# Nanobody mutations against an Arthrobacter DUF559 protein

The target was a DUF559 domain-containing protein from an unclassified Arthrobacter.

Target sequence: MAVINFASDLSGSAGESISRAKMFQFGFPAPVLQQPFVLRDRRKAKVDFWFEEQRVVGEFEGKGKYLRADGGAGLSIQQRVMKEKAREDQIRAQGVGFVRWEWDEMMNRQQFIHLLRRAGLPRK

Starting nanobody, numbered sequentially along the chain: DVQLVESGGGLVQAGGSLRVSCAASGRTSSINIMGWFRQAPGKEREFVAAINPYNGRTYYADSVKGRFTISRDSAKNTVYLQMNSLKPEDTAVYYCAAVSPFIFLSDLRPSDFEYWGQGTQVTVSS

Computed backbone of the complex, before any changes:
């Protein structure tokens, strides 16, 4: 595994773990992890966080996601962006909300709380 | 971790009506689509009707449109299939099915569903 590939994979996994910890710390509902959604081509797309009662999908997006070749072997950066947008659109079409965040947003307490509340998540 | 139990099957004369029910138990909050399939002897299991409990959208096989109505009691995780104007060709074992992944209601197949009930026999006499 190339160093860049490994670092991006680790960073994404760590970002998901930190996001979950911060949601708990800040009083947001506990999400279901890796909830599958069936796309139009019948493939399953697993989402990072699923808030069942609010019907909101949350996903952490590492900055290196589109720079790594492993997630889009044989695909251009533009093709990977279009594919991810199509995936999100299909998930939204099933009647759910969708919120994404990156490292900087997650690490800023006020920004992360504001982002999650704007997505419809209650806070205790 | 989801269990489905059908009830309400039986013998009815052609032209009559019957209502079958499916009660879901276990981790029911994860269920996103519920529906009904049926299987006549020697035939493949075929789609009858399905409902998305969150937006209330329904979908029916052409063979039952206008005669069958799927509905739900959201508080009790129960789905009903009201079958009117029954015909002998409606004779089958009726299976309740459910799936936790979100899926589109169009083009539903048995392979899309994770959980199945035991089936309830509906027999329509001529």

All structures were computed, so every effect on binding is a prediction rather than a measurement.

## F102K+D112Y

Predicted affinity decreased when F102K+D112Y was introduced into the nanobody's CDR3. Phe102 had rested against target Phe37, Trp50, Arg55, Gln94 and Val96, with a hydrogen bond between its backbone and that of target Val38. Asp112 had formed a salt bridge with target Arg42. The variant could not be placed reliably on the target. Either a charge in largely nonpolar surroundings or the loss of the salt bridge could have been responsible. The starting sequence remained the working design.

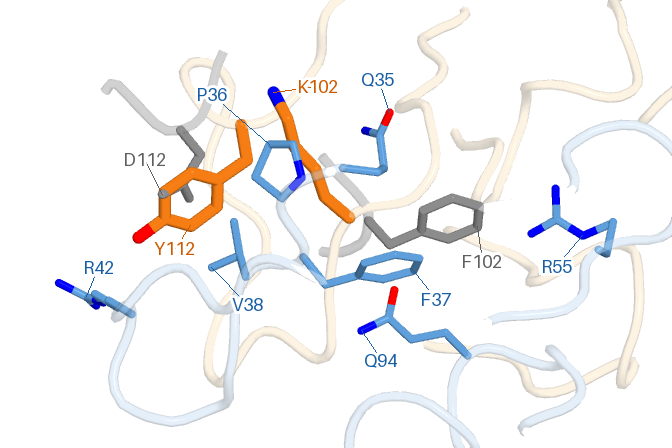
F102K+D112Y near target Phe37, Val38 and Arg42, with old side chains in gray, new ones in orange and target residues in blue. Only one of the repeated predictions is pictured each time, with dashes for its possible hydrogen bonds; some don't hold up in repeat predictions, and the text doesn't count them.

## S100K

The CDR3 mutation S100K was expected to hurt binding. Ser100 had made a backbone hydrogen bond to target Gln35, which lysine could in principle also make. No dependable complex emerged, however, suggesting that a long, charged side chain was difficult to accommodate. Serine was retained.

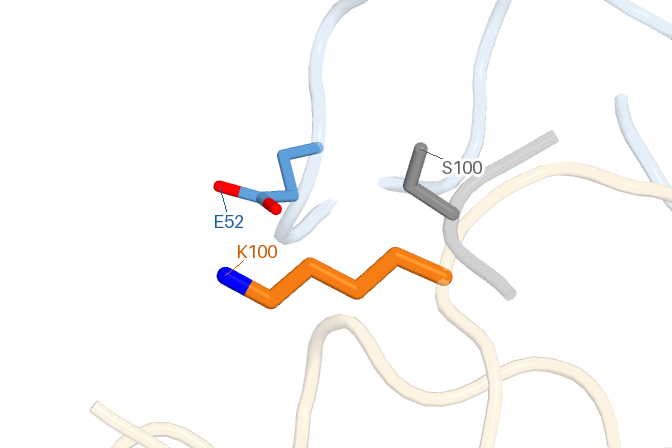
S100K shown with target Glu52.

## P101I

With P101I in CDR3, predicted affinity increased. Both the old proline and the new isoleucine lay against Pro36, on a target strand, so the contacts alone did not explain the gain. Isoleucine is β-branched and favors an extended backbone, which may have suited a loop running alongside that strand. This variant became the working design.

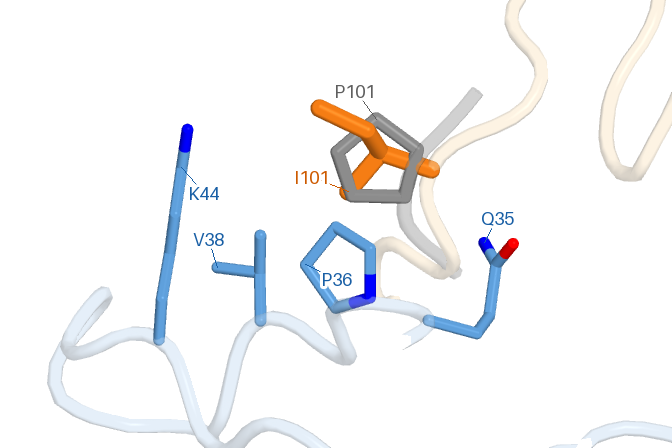
P101I beside target Gln35, Pro36, Val38 and Lys44.

## F102D

Predicted binding was greatly reduced by F102D, and the mutation was discarded. In the working design, Phe102 sat among target Gln35, Phe37, Trp50, Gln94 and Val96. The aspartate variant had no well-defined binding mode. A carboxylate is costly to remove from water, and this partly aromatic pocket probably offered little compensation.

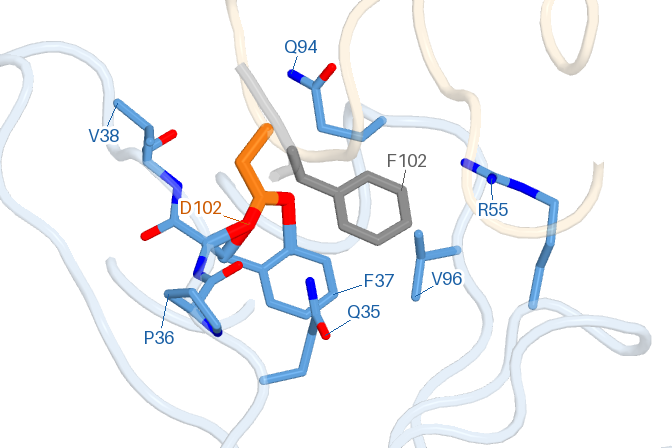
F102D among target Gln35, Phe37, Gln94 and Val96.

## I31Y

The CDR1 variant I31Y had much lower predicted affinity. Ile31 had only grazed target Arg55, too little contact to account for so large an effect, and the tyrosine's contacts were uncertain. Its bulky ring may have disturbed the shape of CDR1 or crowded the edge of the interface. The working design kept Ile31.

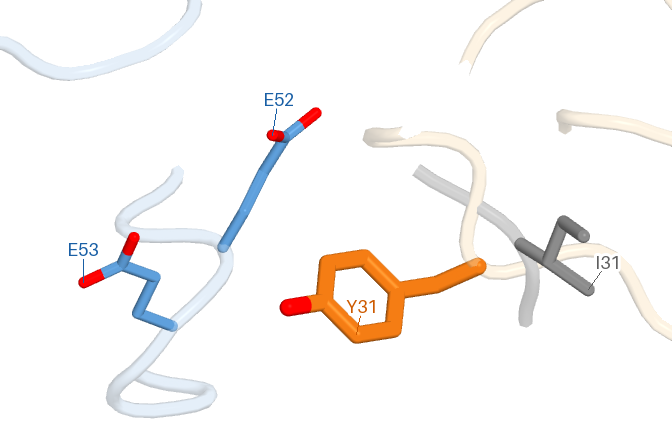
I31Y shown with target Glu52 and Glu53.

## I103N

I103N, in CDR3, was expected to reduce affinity and was not adopted. Ile103 had pressed against target Val38 while making a backbone hydrogen bond to target Gln94, thereby linking a strand and a helix. Modelling gave no trustworthy arrangement for the variant, but a polar amide was plausibly a poorer partner for the target's valine than a branched hydrocarbon.

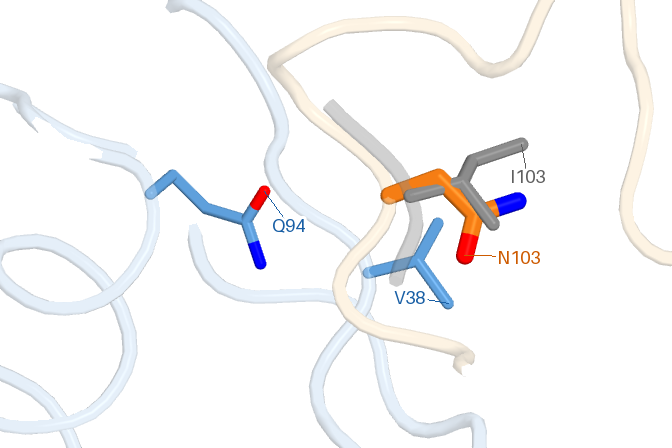
I103N with target Val38 and Gln94.

## F104T

Predicted affinity was lower for the CDR3 variant F104T. The Phe104 ring had spanned target Leu39 and Arg40 and the helical residues Gln90, Ala93 and Gln94. Although its own position was unresolved, the much smaller threonine was unlikely to cover the same surface. Phenylalanine stayed.

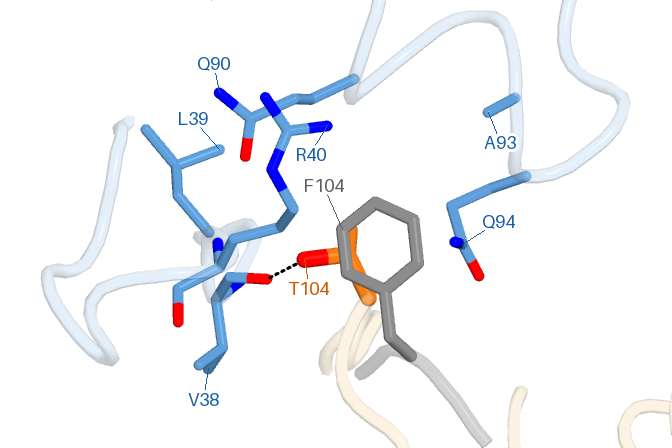
F104T near target Leu39, Arg40, Gln90, Ala93 and Gln94.

## Y54R+R57Y

The CDR2 pair Y54R+R57Y sharply decreased predicted affinity. Tyr54 had leaned on target Arg55, and Arg57 had hydrogen-bonded to the backbone of target Ala93. No reliable complex was obtained after the exchange. Arginine at binder position 54 may have repelled target Arg55, while tyrosine at 57 may have missed the backbone bond. The effects could not be separated, and neither mutation was kept.

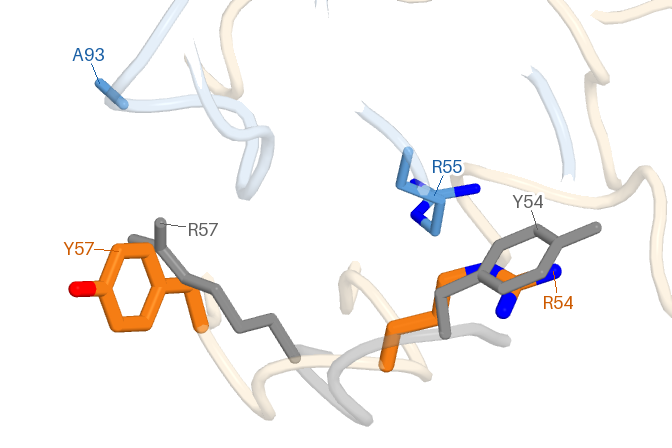
Y54R+R57Y with target Arg55 and Ala93.

## S30T+I101P

Predicted binding was reduced with S30T+I101P. Ser30 in CDR1 had made only marginal contact with target Glu52, and Ile101 had lain against target Pro36. The new contacts were uncertain, but restoring proline undid the earlier favorable mutation and could have sufficed to explain the decline. The threonine's contribution remained unknown, and the working design stood.

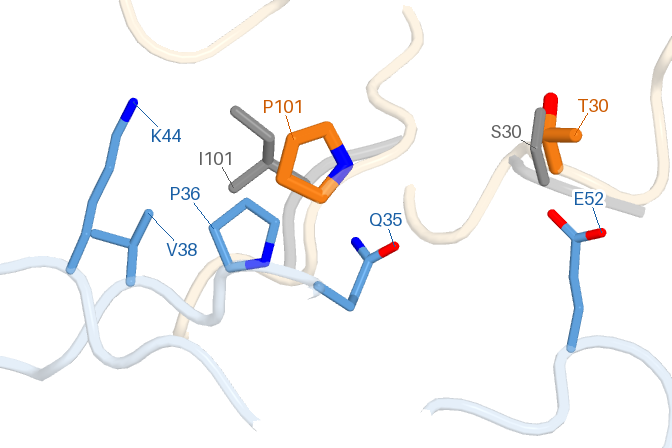
S30T+I101P near target Pro36, Val38 and Glu52.

## F102E

F102E was expected to hurt binding severely. It removed the ring that had nestled against target Phe37, Trp50 and Val96, and left the nanobody without a convincing placement. Glutamate reaches one methylene farther than aspartate yet fared similarly, which pointed to the buried charge more than to insufficient length. The variant was set aside.

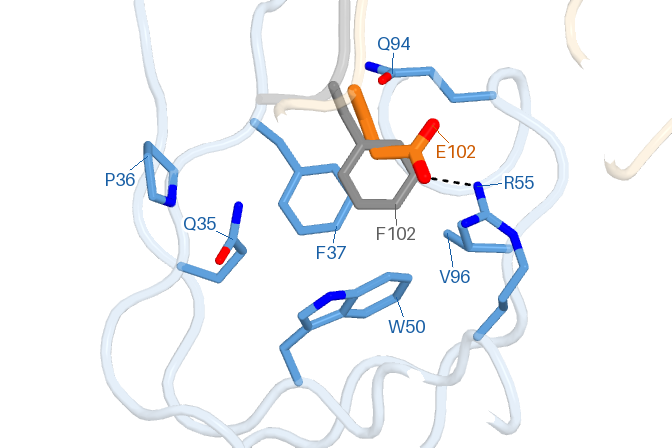
F102E among target Phe37, Trp50, Arg55 and Val96.

## F102R

Predicted affinity also decreased steeply with F102R, which was not carried forward. No credible contacts could be assigned in place of those Phe102 had made around target Phe37 and Trp50. Arginine can stack on aromatic rings, but here it would have brought a positive charge near target Arg55. Together with the acidic variants, this suggested that the pocket tolerated neither sign of charge.

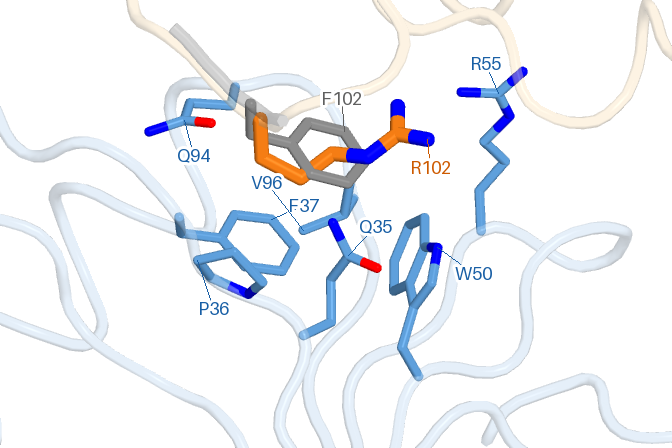
F102R with target Gln35, Phe37, Trp50 and Arg55.

## S29A+I101P

The combination S29A+I101P lowered predicted affinity. Alanine lacked the hydroxyl of Ser29, a CDR1 residue that had hydrogen-bonded to target Glu52, and proline again replaced the isoleucine beside target Pro36. The resulting geometry was uncertain. Because proline was already the less favorable residue, the variant did not establish how much the hydrogen bond mattered. Both mutations were dropped.

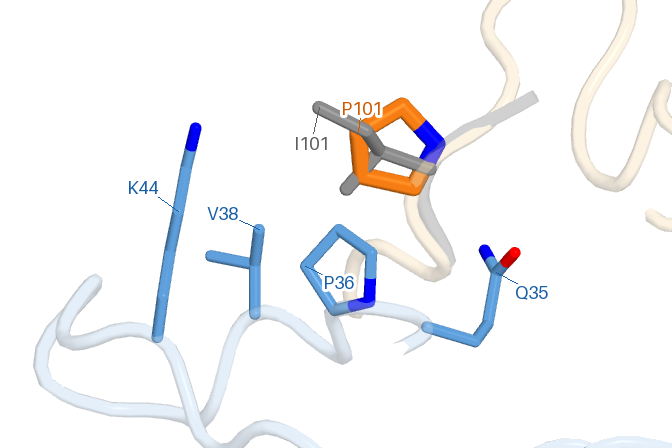
The I101P mutation beside target Gln35, Pro36 and Val38.

## F102W

With F102W, predicted binding was reduced, though less than with aspartate, glutamate or arginine. Tryptophan preserved the aromatic character of Phe102, but the variant did not settle into a dependable complex. Its larger ring system may have fitted poorly between the target strand carrying Phe37 and the helix carrying Gln94. The working design was unchanged.

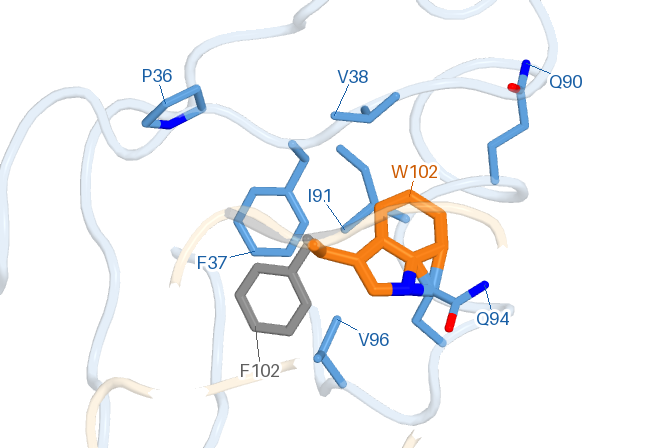
F102W near target Phe37, Gln90, Ile91, Gln94 and Val96.

## S100L

S100L was expected to reduce affinity. Whether the backbone hydrogen bond from Ser100 to target Gln35 survived could not be determined. Since both nonpolar leucine and charged lysine were unfavorable, this position appeared to need serine's small size or its hydroxyl, perhaps to maintain the shape of CDR3. Ser100 was again retained.

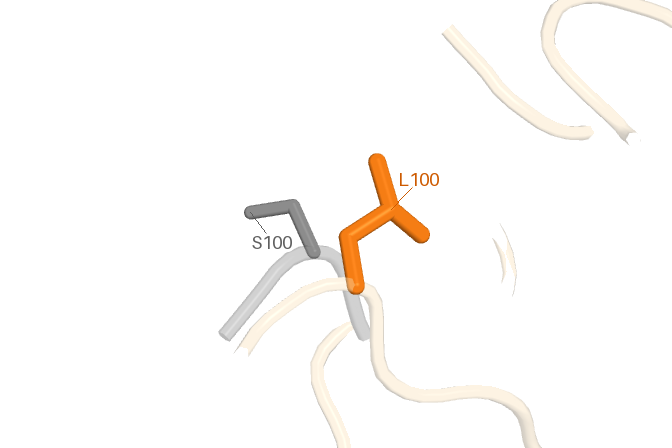
S100L, with no target residue close enough to be drawn.

## Y54F+F102Y

Predicted affinity was lower for Y54F+F102Y, and the pair was not kept. One mutation removed a hydroxyl from the CDR2 ring adjoining target Arg55, and the other added one to the CDR3 ring enclosed by target Phe37, Trp50 and Val96. Either a weaker interaction with the arginine or a crowded hydroxyl in the pocket was plausible, but the model was too uncertain to distinguish them.

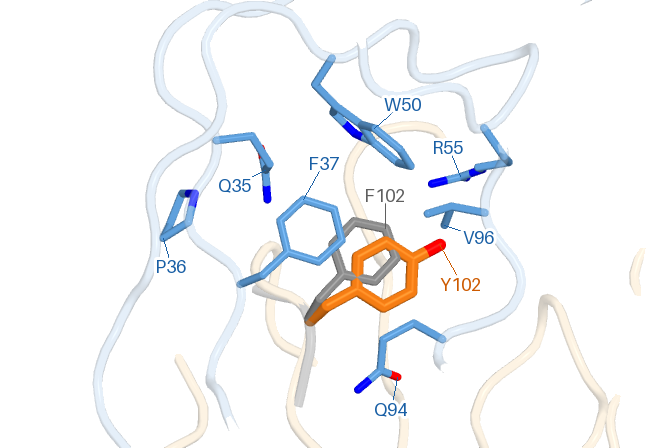
The F102Y mutation among target Phe37, Trp50, Gln94 and Val96.

## N55S+F102N

Predicted binding was greatly improved by N55S+F102N, which became the working design. In CDR2, Asn55 had only brushed target Gln94 and Gly95, and Ser55 made no persistent target contact. In CDR3, Asn102 kept the contact with target Phe37 and the backbone pairing with target Val38. It also gained a hydrogen bond to target Gln35 and a backbone-to-backbone bond with target Pro36.

Some packing was surrendered. Position 102 no longer met target Trp50, Gln94 or Val96, Ile101 lost its contact with target Pro36, and Phe104 lost target Leu39. A compact, neutral amide may have allowed closer pairing with the target strand without the cost of burying a charge, which would explain the contrast with the similarly shaped aspartate. Neither mutation was tested alone, however, so the gain belonged to the pair.

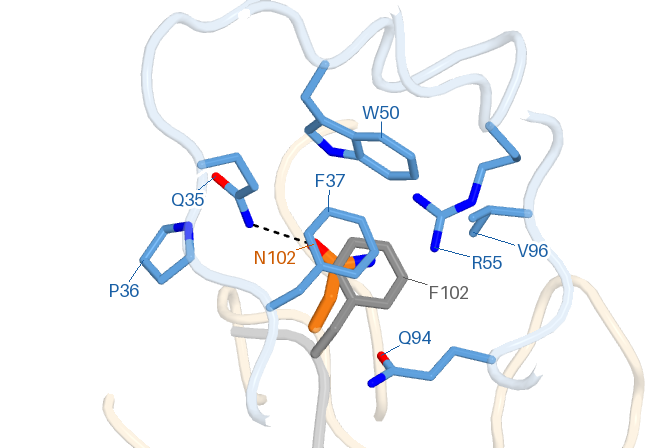
The F102N mutation beside target Gln35, Pro36 and Phe37.

## I103V

I103V was expected to enhance affinity and was carried into the working design. Like isoleucine, Val103 rested on target Val38 and made a backbone hydrogen bond to target Gln94. Nearby, Ile101 regained its contact with target Pro36. Unlike the asparagine tried at position 103, valine remained nonpolar and β-branched, and being one carbon smaller than isoleucine may have let the loop sit more snugly.

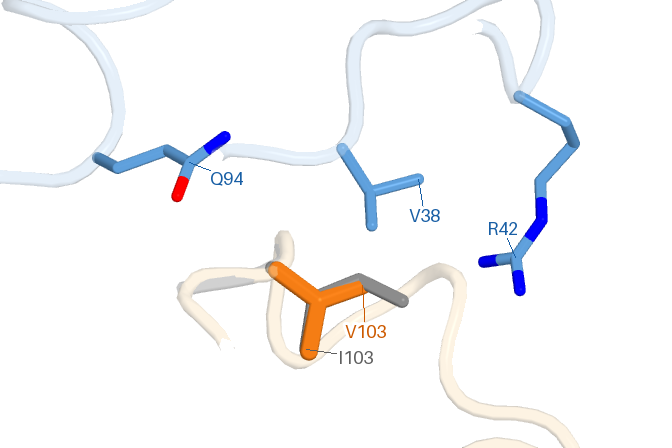
I103V with target Val38, Arg42 and Gln94.

## S30Y+I101L

Predicted affinity decreased markedly with S30Y+I101L, and neither mutation was adopted. Ser30 had scarcely reached target Glu52, whereas Ile101 now contacted both Pro36 and Val38 of the target. The variant could not be positioned with confidence. Tyrosine may have crowded CDR1, or leucine's different branching may have spoiled the fit along the strand, but the paired change left the cause open.

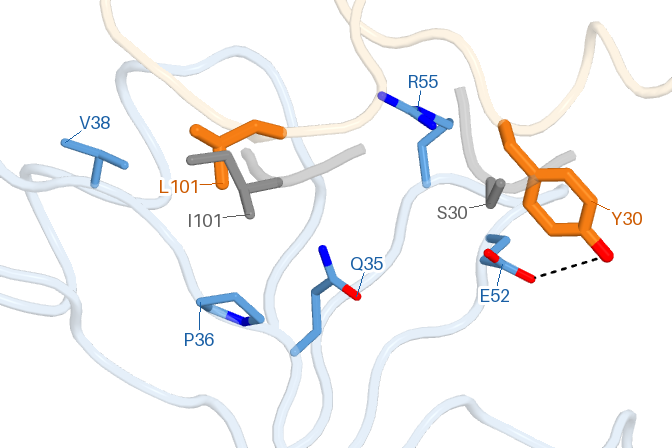
S30Y+I101L near target Pro36, Val38, Glu52 and Arg55.

## The final design: P101I+N55S+F102N+I103V

The best design overall carried P101I+N55S+F102N+I103V. Its predicted affinity was much higher than that of the starting nanobody, and its interface was modelled with confidence.

Final sequence: DVQLVESGGGLVQAGGSLRVSCAASGRTSSINIMGWFRQAPGKEREFVAAINPYSGRTYYADSVKGRFTISRDSAKNTVYLQMNSLKPEDTAVYYCAAVSINVFLSDLRPSDFEYWGQGTQVTVSS

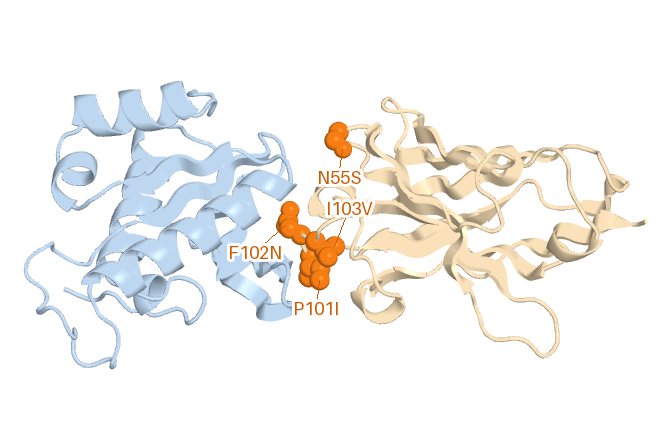
The whole final complex, with the target in pale blue, the nanobody in pale orange and the side chains that differ from the start as orange spheres.

## What the predictions favored

The predictions favored a binder whose CDR3 residues 100 to 104 ran along the target strand around Gln35 to Val38 and reached the helix bearing Gln94. The preferred side chains were a small serine at 100, nonpolar β-branched residues at 101 and 103 (isoleucine and valine, respectively), and a broad aromatic ring at 104. At 102, a neutral, hydrogen-bonding asparagine did best, in combination with serine at binder position 55.

Around this core, binder Arg27 and Ser29 engaged target Glu52, binder Asn32 and Tyr54 met target Arg55, and binder Asp107 and Asp112 held target Arg42 through a backbone hydrogen bond and a salt bridge, respectively. Binder Arg109 also lay against target Arg42 despite their like charges. The individual value of these contacts was not isolated.

The predictions argued against charge or a larger ring at binder position 102, long side chains at 100, proline at 101, a polar amide at 103, a small replacement at 104 and tyrosine at 31. Overall, they favored compact, uncharged side chains along the target strand, with the backbone hydrogen bonds and the neighboring Phe104 ring preserved.